Mutating a minibinder against ribosomal protein L25

The starting design was a three-helix minibinder of 71 residues that laid its third helix against the target, 50S ribosomal protein L25 from a Chlamydiota bacterium. Every structure and binding outcome described here was computed, not measured.

The target sequence, possibly a single domain of the protein: MKLNASTCSRESKRDIKLMKLDGFIPAIIYKKGEASHKIRILKKEFEAHLRHIEKGHLATTVFTVHMNGKDEKMIVKGIEYTKTTYEVLHIDFQPLTEGHIKVRVPVVLLGEKDCEAVKAGFSLKQAKRFIRVEAPVKHIPAKFEINVRSLQPREKVRVADLQKEAHVRILAADNELIVTASK

The starting binder sequence: SEEQREELLELLRDLLREIEEAGLEEEFAEEIEEIEQMIEEIENGEDNFNEYDIMVYEIMTAFQGRKNLAQ

On the binder's third helix, Ile54 and Tyr57 rested against a hydrophobic target surface that included Leu58, Val76 and Ile79, while Glu58 hydrogen-bonded to a target loop. Glutamates in and just after the second helix paired with the target's Lys55, Arg104, Arg129 and Arg132, and the first helix reached its Lys83 and Tyr86. In each round a script mutated the best design so far, called the incumbent, and only improvements were carried forward.

Round 1 made p.Glu51Tyr in the third helix. Once it was in place, the binder was predicted to hold the target more loosely, and it was dropped. The tyrosine kept the glutamate's hydrogen bond to the backbone of target Arg104 and added contact with target Ala59, but gave up a salt bridge to target Arg132. Extra bulk was apparently a poor exchange for charge.

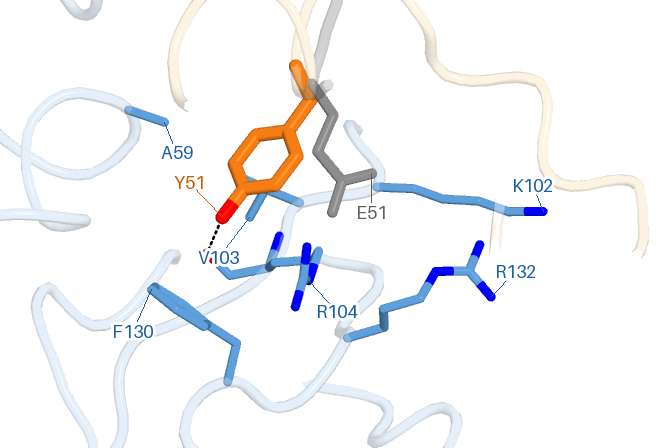
The p.Glu51Tyr site, with the old side chain in gray, the new one in orange, and target residues including Ala59, Arg104 and Arg132 in blue. Each close-up shows one of several predicted models, with close polar atoms joined by dashes; a bond that most other predictions lack is treated as absent in the text.

Round 2 tried p.Glu51Met, whose predicted binding fell short of the incumbent's. Methionine lay against the target's Lys102, Arg104 and Arg132, but a neutral side chain could not keep the salt bridge. This second rejection again suggested that the basic patch preferred an acid.

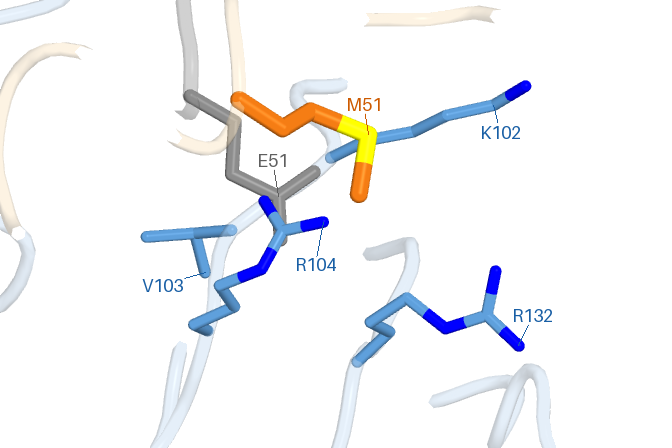
The p.Glu51Met site with target Lys102, Val103, Arg104 and Arg132.

Round 3 placed p.Leu11Lys in the first helix, and it was expected to leave the complex about as stable as before. Leucine had leaned on target Lys83, whereas lysine only grazed that residue and target Tyr81. New polar contacts elsewhere, including a salt bridge from binder Glu34 to target Arg104, may have offset the loss. Leu11 stayed.

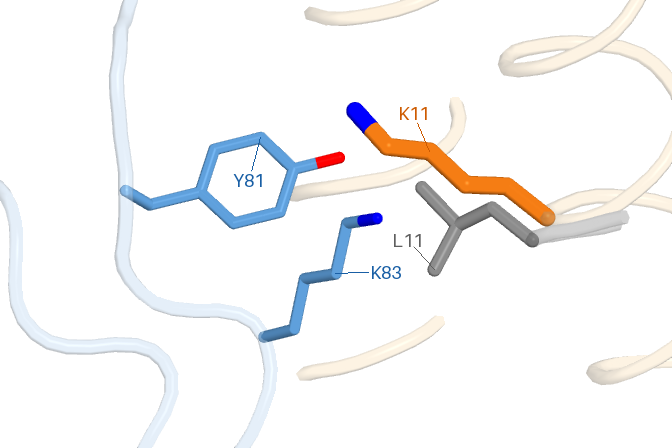
The p.Leu11Lys site with target Tyr81 and Lys83.

In round 4, the p.Asp14Asn variant was predicted to bind about as well as the incumbent. Neither side chain at this first-helix position made lasting contact with the target, which probably explained why removing the charge mattered so little. The mutation was not kept.

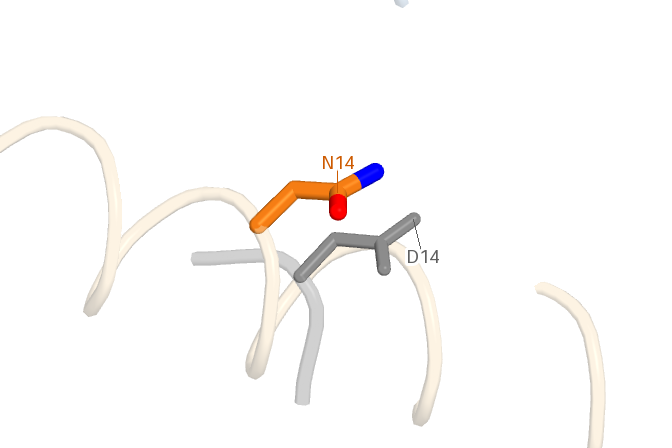
The p.Asp14Asn site, with no target residue near enough to draw.

Round 5 introduced p.Asn50Glu early in the third helix. Its computed effect was to weaken binding, so it was discarded. Both side chains merely brushed target Lys77. Elsewhere the second helix gained contacts while binder Met55 lost touch with target Gly56, leaving no clear explanation.

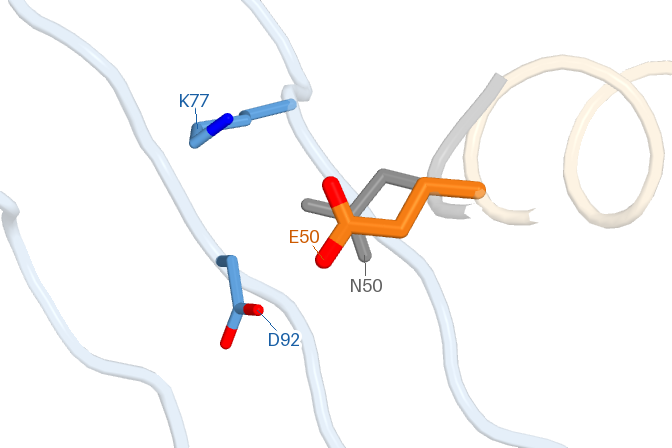
The p.Asn50Glu site with target Lys77 and Asp92.

Round 6 combined p.Glu58Gln and p.Ile59Val in the third helix. With both in place, modelled binding was looser, and neither was kept. Glutamine preserved the hydrogen bonds to the target backbone at Gly56, His57 and Leu58 and added one at Glu54, while valine lost isoleucine's faint contact with target Lys55. Backbone NH groups often favor a charged acceptor, so the amide may have been a poorer partner, though neither mutation was tested alone.

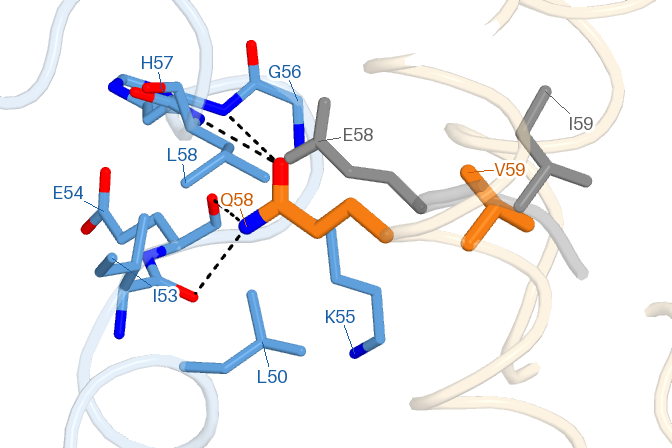
The p.Glu58Gln and p.Ile59Val sites with target Leu50 and the loop from Ile53 to Leu58.

Round 7 paired p.Glu46Phe, in the loop before the third helix, with p.Glu58Ile. Predicted binding fell far below the incumbent's, and the pair was rejected. The variant could not be placed reliably on the target, so its contacts were unknown. Chemically, phenylalanine could not replace the salt bridge to target Arg132, nor isoleucine the side-chain hydrogen bonds to the target loop, and either loss may have contributed.

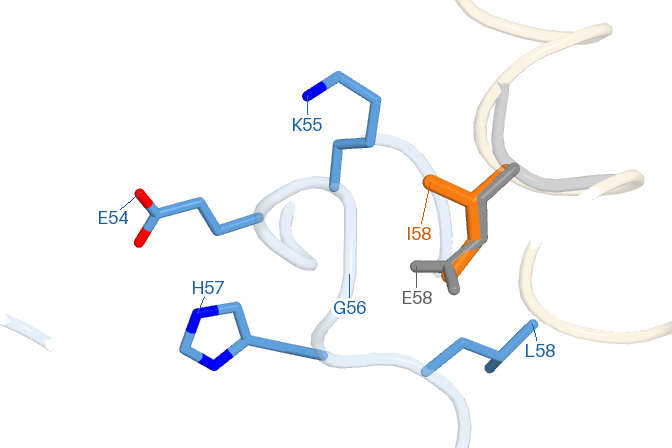
The p.Glu58Ile site, with the variant laid onto the earlier design's pose beside target residues Glu54 to Leu58.

Round 8 brought p.Glu30Asn in the second helix and p.Ala62Met in the third. They were expected to strengthen the complex, and the variant became the incumbent. Asn30 replaced a salt bridge to target Arg129 with a hydrogen bond. Met62 reached target Lys55, where alanine had made no lasting contact. Methionine suits the hydrocarbon stem of a lysine, but the gain could be credited only to the pair.

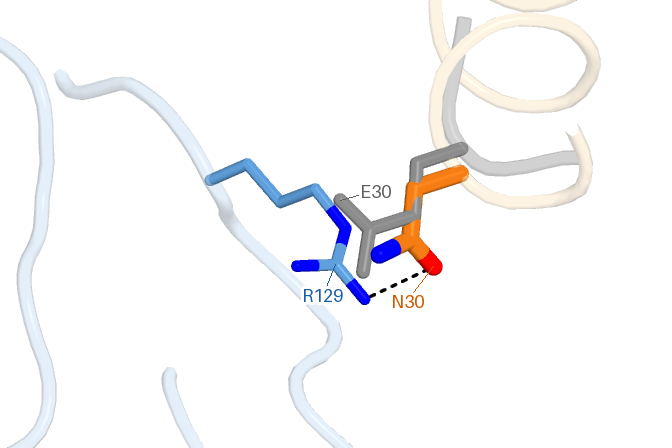
The p.Glu30Asn site with target Arg129.

In round 9, the p.Asn50Phe variant was predicted to bind less tightly than the new incumbent and was set aside. Asn50 had by now settled against target Gly78, whereas the ring only skimmed the target's Lys77, Gly78 and Asp92. Taken with the earlier glutamate, this suggested that larger side chains fitted poorly here.

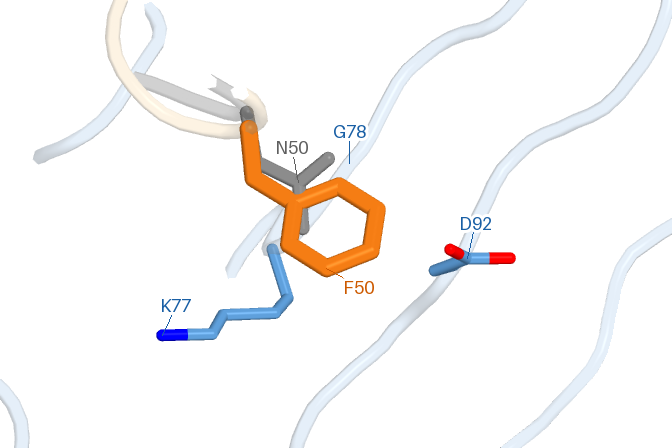
The p.Asn50Phe site with target Lys77, Gly78 and Asp92.

Round 10 tested p.Glu41His in the second helix. What it did to predicted binding was weaken it, so Glu41 remained. The glutamate had formed a salt bridge with target Arg104, but histidine found no stable partner, and the bridge from binder Glu46 to target Arg132 also vanished. These arginines again seemed to favor negative charge.

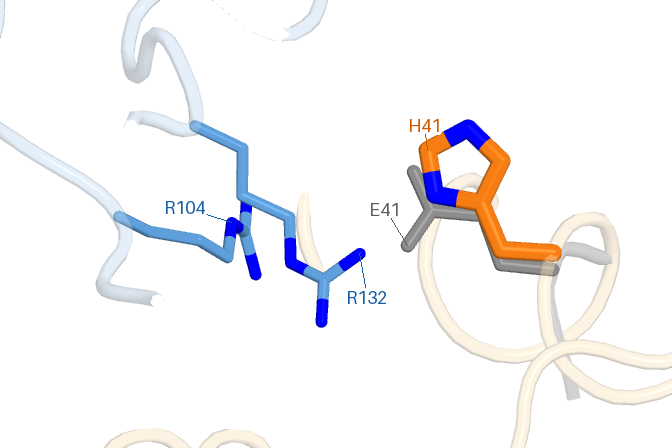
The p.Glu41His site with target Arg104 and Arg132.

Round 11 joined p.Leu11Glu to p.Met55Tyr. Once both were made, the binder was predicted to bind more loosely, and the incumbent stood. Glu11 added a hydrogen bond to target Tyr81 and a salt bridge to target Lys83. On the third helix, Tyr55 kept methionine's contact with target Phe130 and also reached Gly56. However, binder Glu51 lost the salt bridge it made to target Arg104 in the incumbent, which may have outweighed those gains.

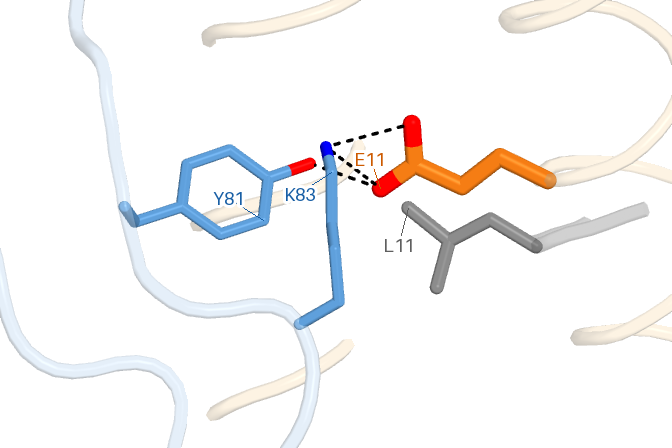
The p.Leu11Glu site with target Tyr81 and Lys83.

Round 12 made p.Glu34Gln in the second helix and p.Asp53Glu in the third. The variant underperformed the incumbent in computed binding and was dropped. Gln34 stayed against target Phe130 but lost a salt bridge to target Lys55. Glu53 bonded to the target's Tyr81 and Lys83, where the shorter aspartate had hardly reached the surface. Binder Glu58 and Ile59 both slipped away from target Lys55, a possible cost of the new arrangement.

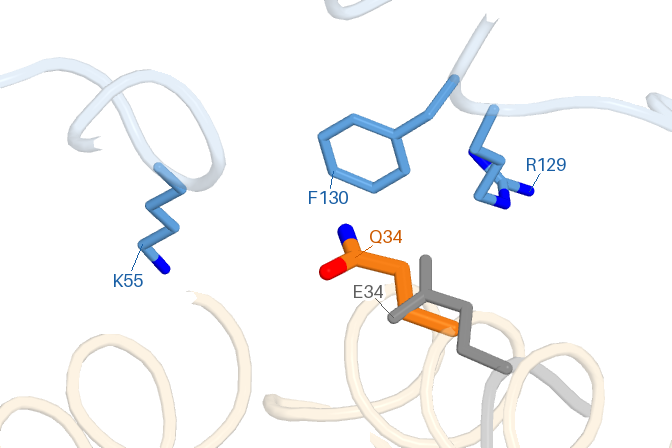
The p.Glu34Gln site with target Lys55, Arg129 and Phe130.

Round 13 coupled p.Leu11Glu with p.Glu31Ser, a pair expected to weaken the complex and therefore not retained. Glu11 again bonded to the target's Tyr81 and Lys83, but the short serine in the second helix gave up Glu31's salt bridge and close contact with target Lys55. As in round 11, binder Glu51 lost its bridge to target Arg104. That cast suspicion on the shared mutation, although it was never tried alone.

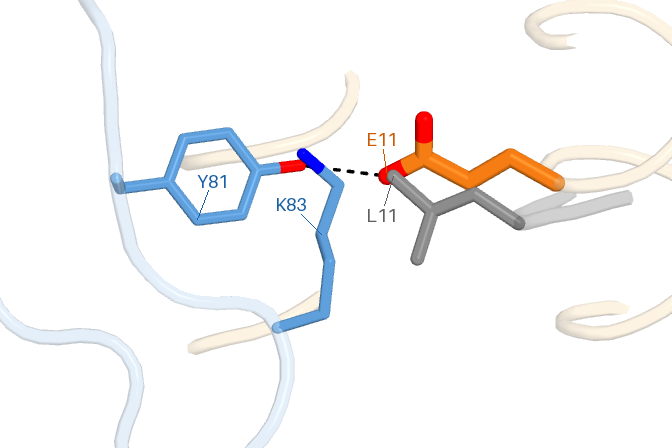
The p.Leu11Glu site beside target Tyr81 and Lys83.

Round 14 tried p.Glu34Gln by itself. The variant was predicted to bind more tightly than the incumbent and replaced it. Without the salt bridge to target Lys55, Gln34 lay against target Arg129 as well as Phe130, and binder Glu33 and Gln37 also engaged Arg129. The neutral amide may have let the second helix settle better there. The result also implicated p.Asp53Glu, at least in that combination, in the setback of round 12.

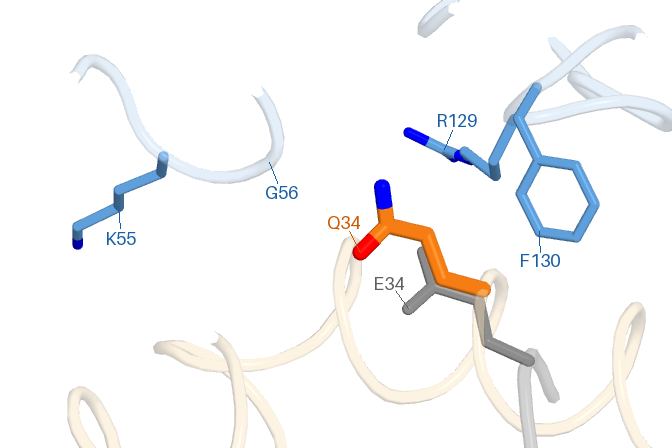
The p.Glu34Gln site with target Lys55, Gly56, Arg129 and Phe130.

Round 15 changed the third helix with p.Tyr52Asn and p.Tyr57Phe. Their predicted effect was to weaken binding greatly, so both tyrosines stayed. Asn52 still hydrogen-bonded to target Arg104 but no longer lay against it, and binder Glu46, Asn48 and Glu51 lost their bonds to that arginine. Phe57 kept most of its hydrophobic neighbors but lost target Phe46. Disruption around Arg104 was a plausible cause, though the missing hydroxyl at position 57 could also have mattered.

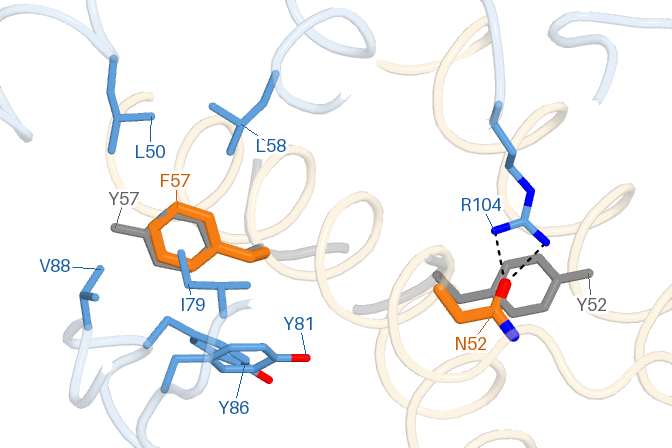
The p.Tyr52Asn and p.Tyr57Phe sites with target residues including Leu50, Ile79, Tyr81 and Arg104.

Round 16 put p.Glu33Gly into the second helix. With it, the binder was modelled to hold the target more tightly, and it was carried forward. Glutamate had formed a salt bridge with target Arg129, which glycine scarcely touched, and nothing was gained elsewhere. The contacts did not explain the improvement, and glycine usually destabilizes a helix.

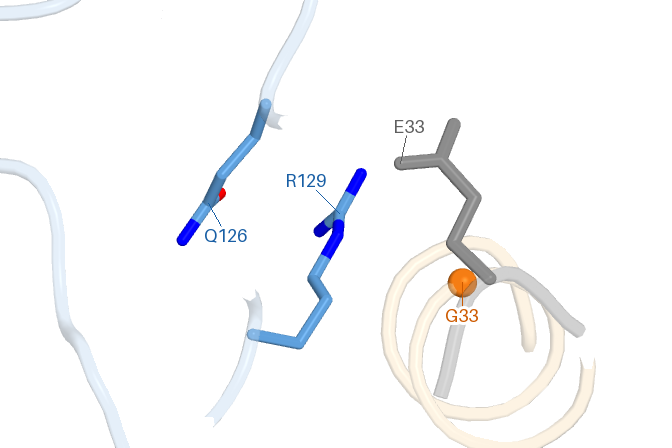
The p.Glu33Gly site with target Gln126 and Arg129.

Round 17 tested p.Glu51Gln, whose predicted binding trailed far behind the incumbent's, and it was rejected. Glutamine touched target Val103 but lost the salt bridges to the target's Arg104 and Arg132, and binder Asn48 lost its hydrogen bond to Arg104. Because glutamine nearly matches glutamate in shape, this was the clearest sign that position 51 depended on charge.

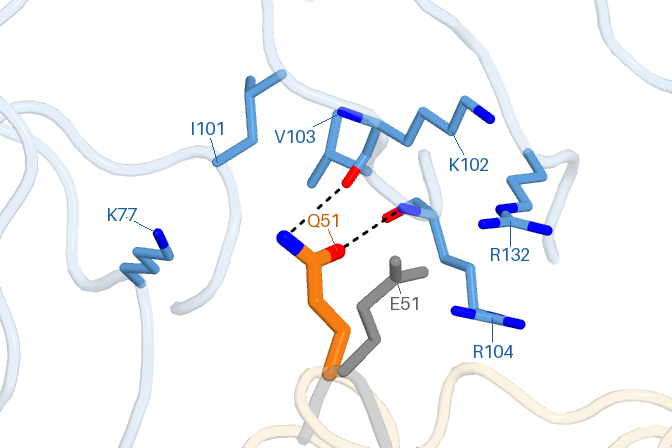
The p.Glu51Gln site with target residues including Val103, Arg104 and Arg132.

The best design overall came from round 16 and carried p.Glu30Asn, p.Glu33Gly, p.Glu34Gln and p.Ala62Met. It was predicted to bind far better than the starting design, with a confidently modelled interface.

The final binder sequence: SEEQREELLELLRDLLREIEEAGLEEEFANEIGQIEQMIEEIENGEDNFNEYDIMVYEIMTMFQGRKNLAQ

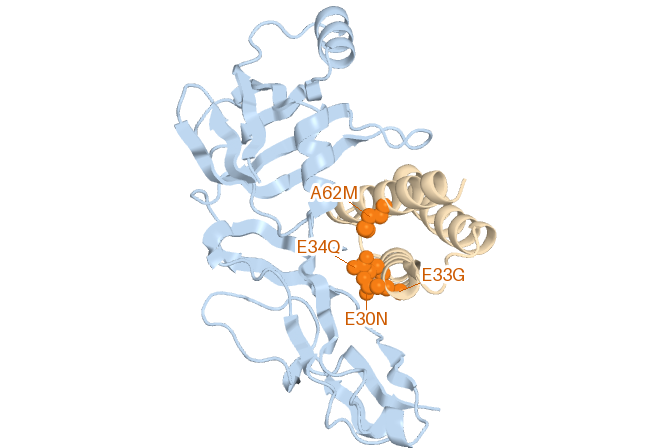
The whole final complex, with the target in pale blue, the binder in pale orange, and side chains that differ from the start as orange spheres.

Taken together, the predictions favored acidic binder side chains facing the target's Arg104 and Arg132, most clearly Glu51 and Glu41, with Glu46 and Tyr52 alongside. The favored design kept Ile54 and Tyr57 on the hydrophobic surface, Met55 against target Phe130, and Glu58 on the target backbone from Gly56 to Leu58, although none of these was mutated alone. Near target Arg129, the predictions preferred neutral residues: Gln34, Gly33 and Asn30, the last tested only together with Met62, which reached target Lys55.

They disfavored removing the charge at binder positions 41 or 51, enlarging Asn50, and replacing Tyr52 and Tyr57 together, as well as both variants that lacked Glu58. Variants that gained a salt bridge to target Lys83 also fared worse, so a new charge pair was not in itself a reason to expect tighter binding.